# A Nanobody Against an MmcQ/YjbR Family Protein

The target, an MmcQ/YjbR family DNA-binding protein from Bacteroidales: MDIEALRDYCLSKGLATECFPFDETTLVFKVGSKMFAWVDLENPEWVILKSDPDEAIDLRDRYADILPAYHMNKKHWIQVRLEGGVPARVLKELVDCSYRLVIAKMTRKERMSLFPDGKYF

The starting nanobody: QVQLVESGGGLVQAGGSLRLSCTASGRSISTYNMAWFRQAPGKERDRVSAITKEDNIPWYHDSVKGRFTISRDNAKNTVYLQMNSLKPEDTAVYYCAATLSDNLQDEENYKYWGQGTQVTVSS

In silico complex, binder last:
Amino acid sequence: MDIEALRDYCLSKGLATECFPFDETTLVFKVGSKMFAWVDLENPEWVILKSDPDEAIDLRDRYADILPAYHMNKKHWIQVRLEGGVPARVLKELVDCSYRLVIAKMTRKERMSLFPDGKYF
Amino acid sequence: QVQLVESGGGLVQAGGSLRLSCTASGRSISTYNMAWFRQAPGKERDRVSAITKEDNIPWYHDSVKGRFTISRDNAKNTVYLQMNSLKPEDTAVYYCAATLSDNLQDEENYKYWGQGTQVTVSS
């Protein structure tokens, strides 16, 4: 799965947006105010995603191309190599998991405002 | 209004480490995107690192990636900059700054600034 396909998939998530909050090369995908995926366009081989700490351990055991995220809270963030040994279906599942984890961390008020029928949790 | 006070600066030999602290009063730092800037004599002020207000997503200038680590402790109302493997080129006044804007890139978006702390790295 290349970076353009990843971008399209991230933007397909409900209420997802993209922005450059830090500089001209750090592409971030957000839902509401929360970031669920990002890519350094100067090192575009990696996507950074949120993960459950226990699942992150299992993922890193299964895939050489999944590492603890560089310069992030390594307990909750992973980096996944694009166009590597991770199948596209697995990468999409990891994006979905990051998206849901970020929504779960929202306040109840914010979550209900964005998703009044609860379908994106 | 939030007031910011930096501490932890000083003189250190090349290869050494320092930890800068930026303690806020008046408001919780949890509501601000935070950044560290530095200015060397005769140079423009540059953004060194930033951290987002909710998800704690860090950003680093290329010149400090792998050597500096930004962190936030909301209980202490403090942002830290851990500086390792310091070089003479890191010599500058370091400023902590806060913004409510989601654009952390533009210096003019930072409305609240500390007075700065001097970091001097000797060879």

The site combines a target loop bearing P21, F22 and D23 with strands bearing K30, K34 and M35. The binder meets it through CDR2, CDR3 and nearby framework residues. Numbering is sequential along each chain.

All structures and binding effects here come from computation, not experiment. Each step applies substitutions to the reference, the best design so far.

## Step 1: L104F

Binder L104, in CDR3, rests against target F22 and forms a backbone hydrogen bond with target P21. L104F is predicted to weaken binding.

The variant has no reliable pose, so its contacts are unknown. A rigid ring may fit poorly where the backbones meet so closely.

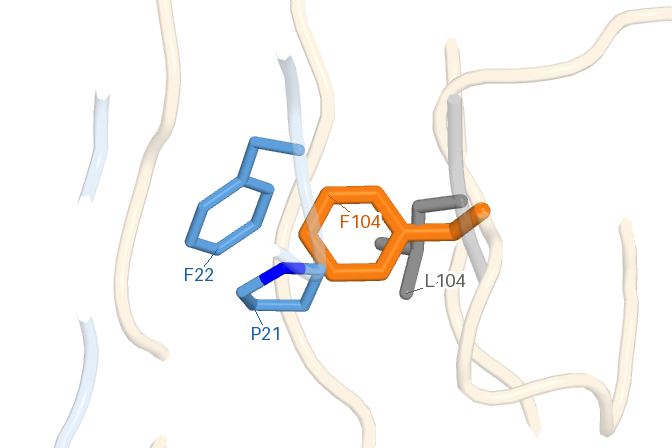
L104F, overlaid on the earlier pose, near target P21 and F22, with the old side chain gray, the new orange and target residues blue. Throughout, dashed lines are the polar contacts of just the one model drawn; the description keeps to bonds found in a majority of the models.

## Step 2: D102V

Binder D102, in CDR3, forms a salt bridge with target K30. The D102V variant seems, by prediction, to bind less strongly than the reference.

No dependable pose emerges. Valine gives up the charge pair and is probably too small to compensate through packing.

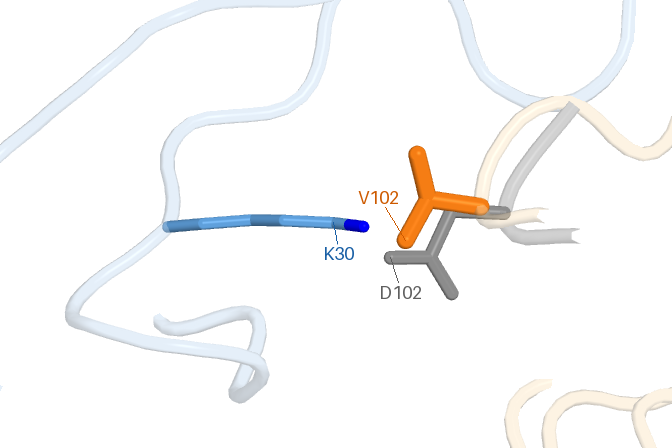
D102V beside target K30.

## Step 3: I57G/N103R

Binder I57, in CDR2, packs against target F22, M35, M72 and W77, while binder N103, in CDR3, only grazes target P21. Calculations indicate that I57G/N103R disfavors complex formation.

The pose is uncertain. Glycine would leave a hydrophobic patch uncovered, but its effect cannot be separated from the arginine's.

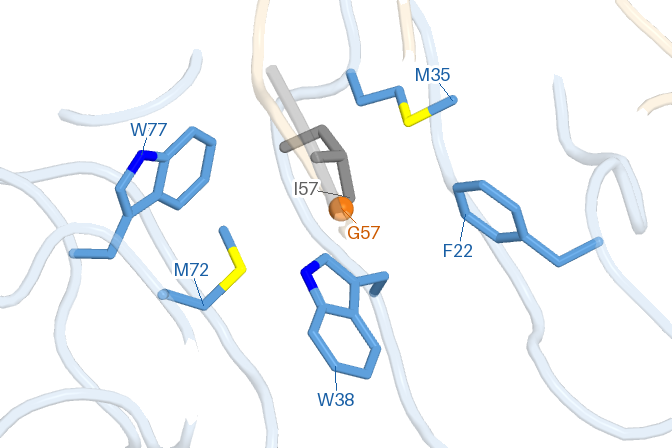
I57G, overlaid on the earlier pose, near target F22, M35, M72 and W77.

## Step 4: I57L

Binder I57 branches next to the backbone, and I57L moves that branch outward among the same nonpolar neighbors. We expect much stronger binding, and this variant becomes the reference.

L57 keeps target F22, M35 and M72 and trades W77 for W38. Nearby contacts shift too: binder A50 gains target F22, binder D55 packs on target M35 instead of K34, and binder P58 moves from target M72 to H71. Binder G66 loses its hydrogen bond to target H71. Since the two residues are isomers, shape is the likely cause: leucine appears to seat CDR2 better.

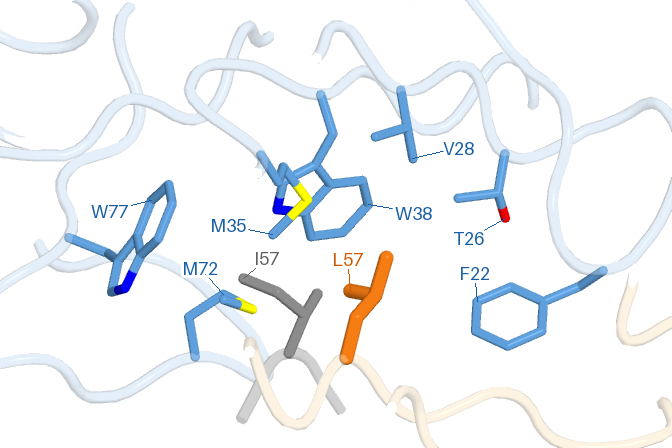
I57L among target F22, M35, W38, M72 and W77.

## Step 5: L57I/D102T

Binder L57 fills the patch around target W38, and binder D102 pairs with target K30. L57I/D102T greatly weakens predicted binding.

No trustworthy pose results. Undoing step 4 could explain the decline, and losing the salt bridge may add to it.

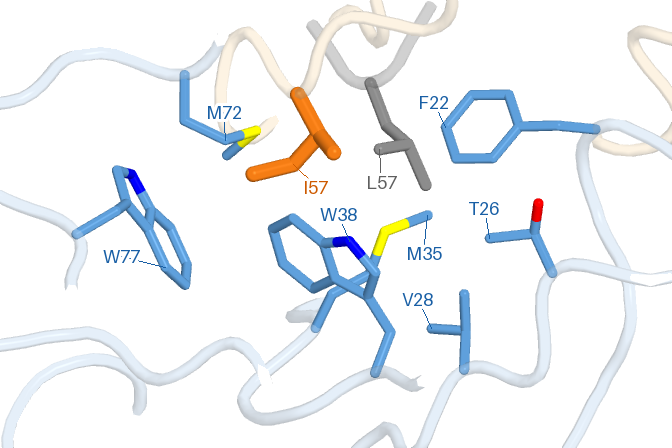
L57I among target F22, M35, W38 and M72.

## Step 6: A50L/D55W

In CDR2, binder A50 touches target F22, while binder D55 packs on target M35 and hydrogen-bonds to its backbone. The A50L/D55W variant appears in the model to bind far less strongly than the reference.

Its placement is unresolved. Both substitutions add bulk, so crowding is plausible, though neither is tested alone.

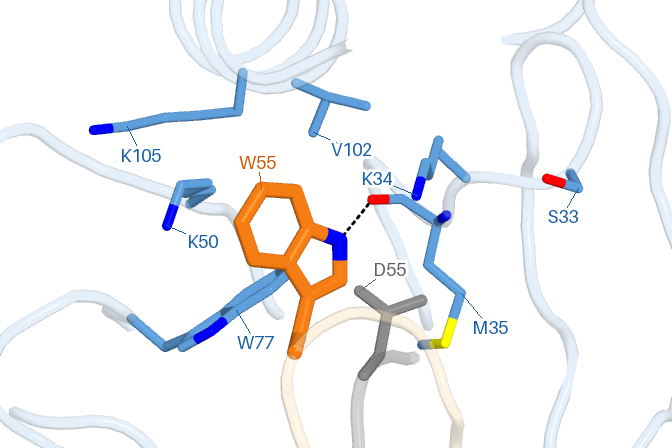
D55W near target K34, M35 and W77.

## Step 7: L57F

Binder L57 contacts target F22, M35, W38 and M72. By calculation, L57F strongly disfavors the complex.

F57 retains all but M35. Binder Q105 gains target D23, but three other contacts disappear: binder E54 with target S33, binder D55 with target M35, and binder P58 with target H71. The ring probably displaces CDR2, suggesting that hydrophobicity alone is insufficient here.

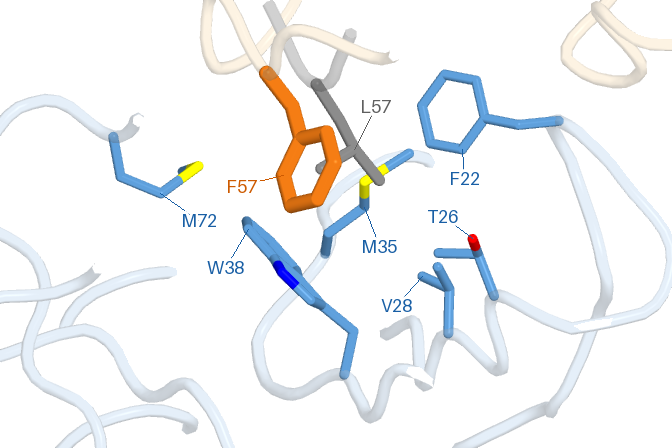
L57F among target F22, M35, W38 and M72.

## Step 8: N103Q

Binder N103 lies at the edge of the interface, brushing target P21. For N103Q, expected binding is weaker than the reference's.

Q103 lightly touches target F20 and P21, and a salt bridge between binder K65 and target E42 disappears. These contacts offer no clear explanation.

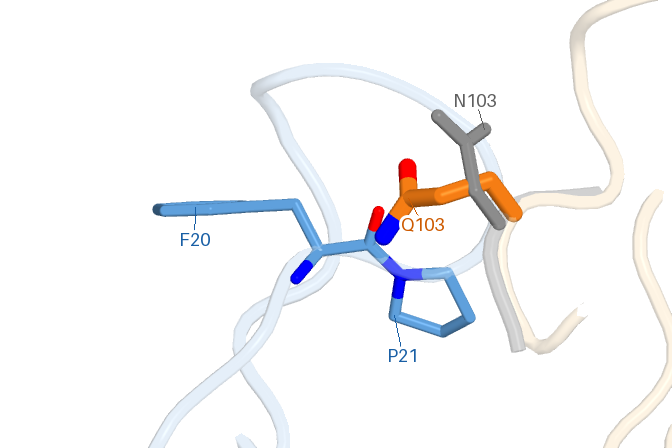
N103Q beside target F20 and P21.

## Step 9: T52I/Q105R

Binder T52, in CDR2, and Q105, in CDR3, both lean on target F22. T52I/Q105R strengthens modelled binding and is carried forward as the reference.

I52 adds target P21, and R105 adds target D23. Isoleucine offers more nonpolar surface, and arginine may suit the acidic neighborhood, but neither can be credited alone. The bridge from binder K65 to target E42 is lost here too, so it seems dispensable.

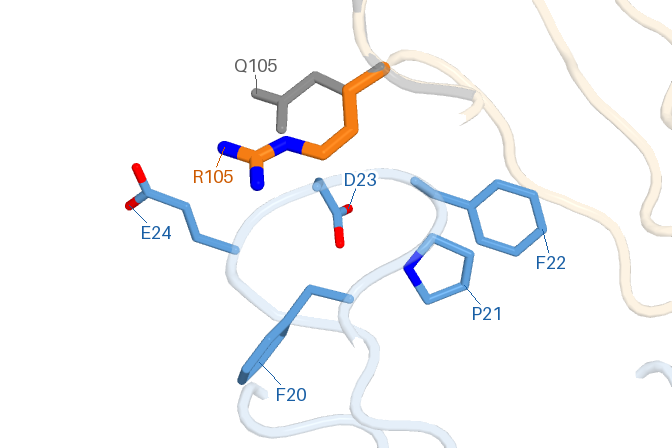
Q105R near target F22, D23 and E24.

## Step 10: L57F/R105L

Binder L57 occupies the hydrophobic patch, and binder R105 lies against target F22 and D23. It seems from the prediction that L57F/R105L binds much less strongly than the reference.

The binder adopts a different pose, with F57 on target H71 and L105 on target P21, V28, K30 and M35. L57F was already costly alone, so little can be concluded about R105L.

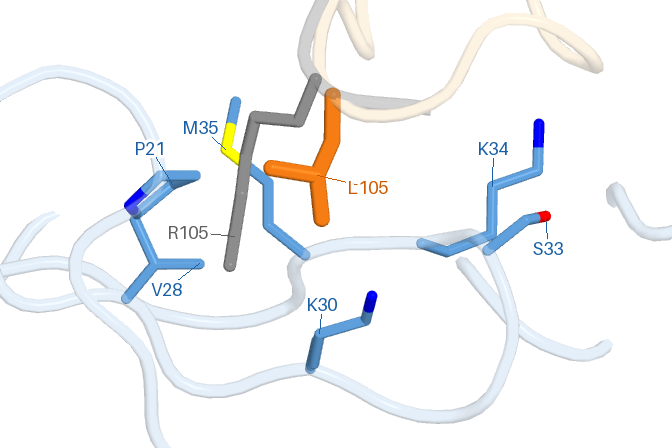
R105L near target P21, V28, K30 and M35, with the old binder overlaid on the new pose.

## Step 11: A50S

The methyl group of binder A50 touches target F22. Our calculations indicate that A50S works against complex formation.

S50 keeps that contact. Its hydroxyl probably pays a desolvation cost beside the ring without gaining a hydrogen bond to the target.

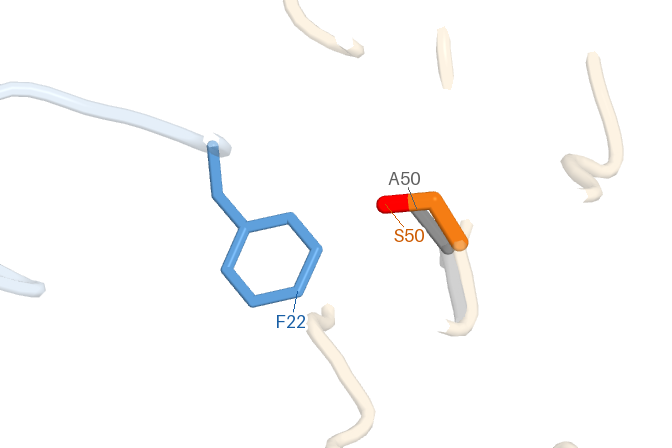
A50S beside target F22.

## Step 12: D102Q

Binder D102 still pairs with target K30. We would expect D102Q to bind more weakly than the reference.

Q102 hydrogen-bonds to the same lysine. This neutral interaction is presumably an incomplete replacement for the salt bridge.

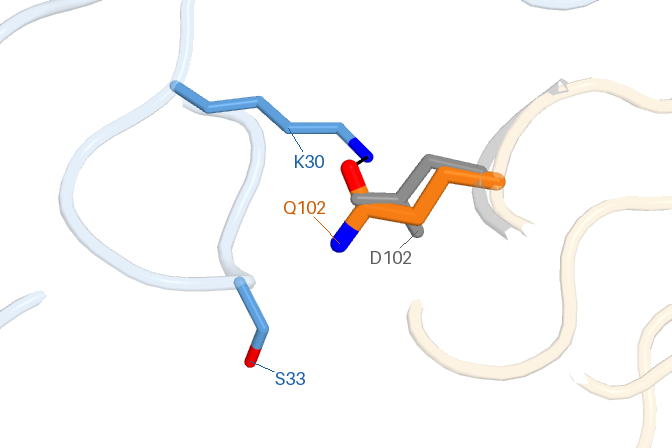
D102Q near target K30 and S33.

## Step 13: D102W

D102W replaces the binder's acidic partner for target K30 with a large aromatic residue. The substitution is predicted to strengthen binding, and the variant becomes the reference.

W102 spreads across target C19, V28, K30 and S33, while binder E54 loses packing against target K34. The broad indole probably buries enough surface to outweigh the lost salt bridge, which valine and glutamine apparently cannot do.

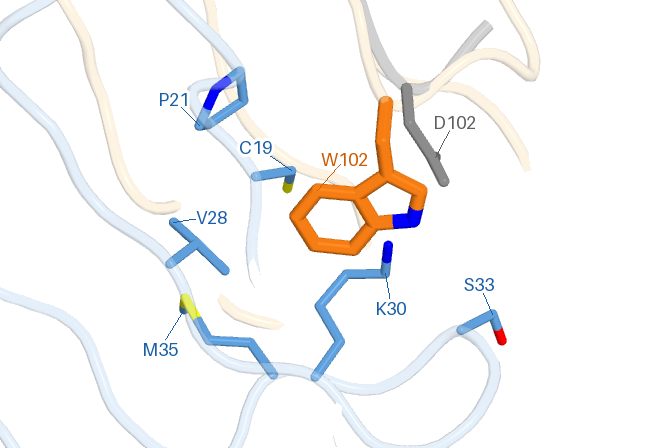
D102W against target C19, V28, K30 and S33.

## Step 14: W102E/R105Y

Binder W102 covers the surface around target K30, and binder R105 touches target F22 and D23. In the model, W102E/R105Y appears to bind far less strongly than the reference.

E102 restores a salt bridge to target K30 but gives up the broad packing. Y105 keeps only target F22, and binder E54 again packs on target K34. Losing tryptophan likely matters, given step 13, although tyrosine may share responsibility.

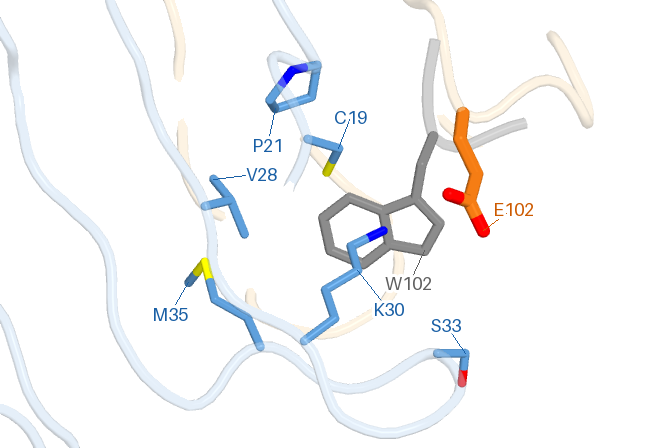
W102E near target C19, V28, K30 and S33.

## Step 15: L57R/L104D

Binder L57 sits in the hydrophobic patch, while binder L104 packs on target P21 and F22. Calculations show L57R/L104D heavily disfavoring the complex.

No reliable pose is found. Both substitutions put charge against nonpolar surfaces, and either could be responsible.

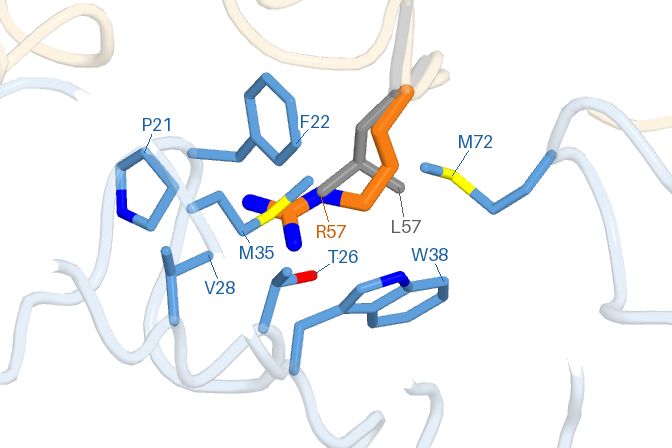
L57R, overlaid on the earlier pose, near target F22, M35, W38 and M72.

## What the target wants

The best design, from step 13, carries T52I/I57L/D102W/Q105R: QVQLVESGGGLVQAGGSLRLSCTASGRSISTYNMAWFRQAPGKERDRVSAIIKEDNLPWYHDSVKGRFTISRDNAKNTVYLQMNSLKPEDTAVYYCAATLSWNLRDEENYKYWGQGTQVTVSS

Its modelled interface is confident, and its predicted binding is much stronger than the starting nanobody's.

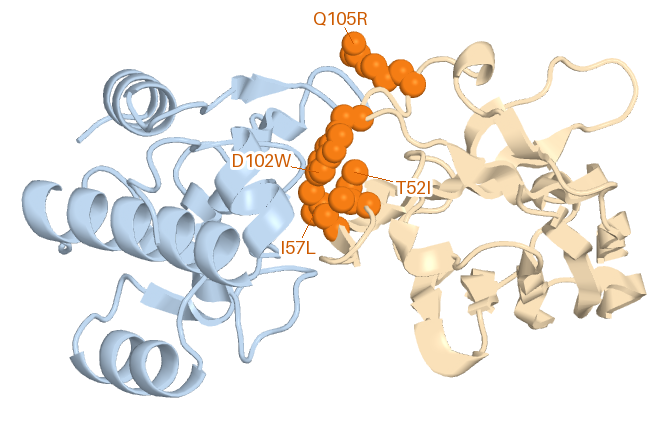
The final complex, with the target pale blue, the binder pale orange and substituted side chains as orange spheres.

The predictions favor a largely nonpolar enclosure of target F22, built from binder A50, I52, L57, W59, L104 and R105. Binder position 57 prefers leucine over isoleucine or phenylalanine against target F22, M35, W38 and M72. Position 102 prefers tryptophan across target C19, V28 and K30, with aspartate ahead of valine or glutamine. Isoleucine at 52 and arginine at 105 are supported only as a pair.

Polar contacts complete the modelled interface: binder R47 with the backbone of target F22, binder E54 with target K34, binder W59 with target D23, and the backbone of binder L104 with target P21.

On the binder, the predictions favor keeping alanine at 50, asparagine at 103 and leucine at 104. They argue against phenylalanine at 57 or 104 and a hydroxyl at 50. On evidence from paired substitutions only, they also discourage added bulk at 50 and 55 and charge at 57 and 104.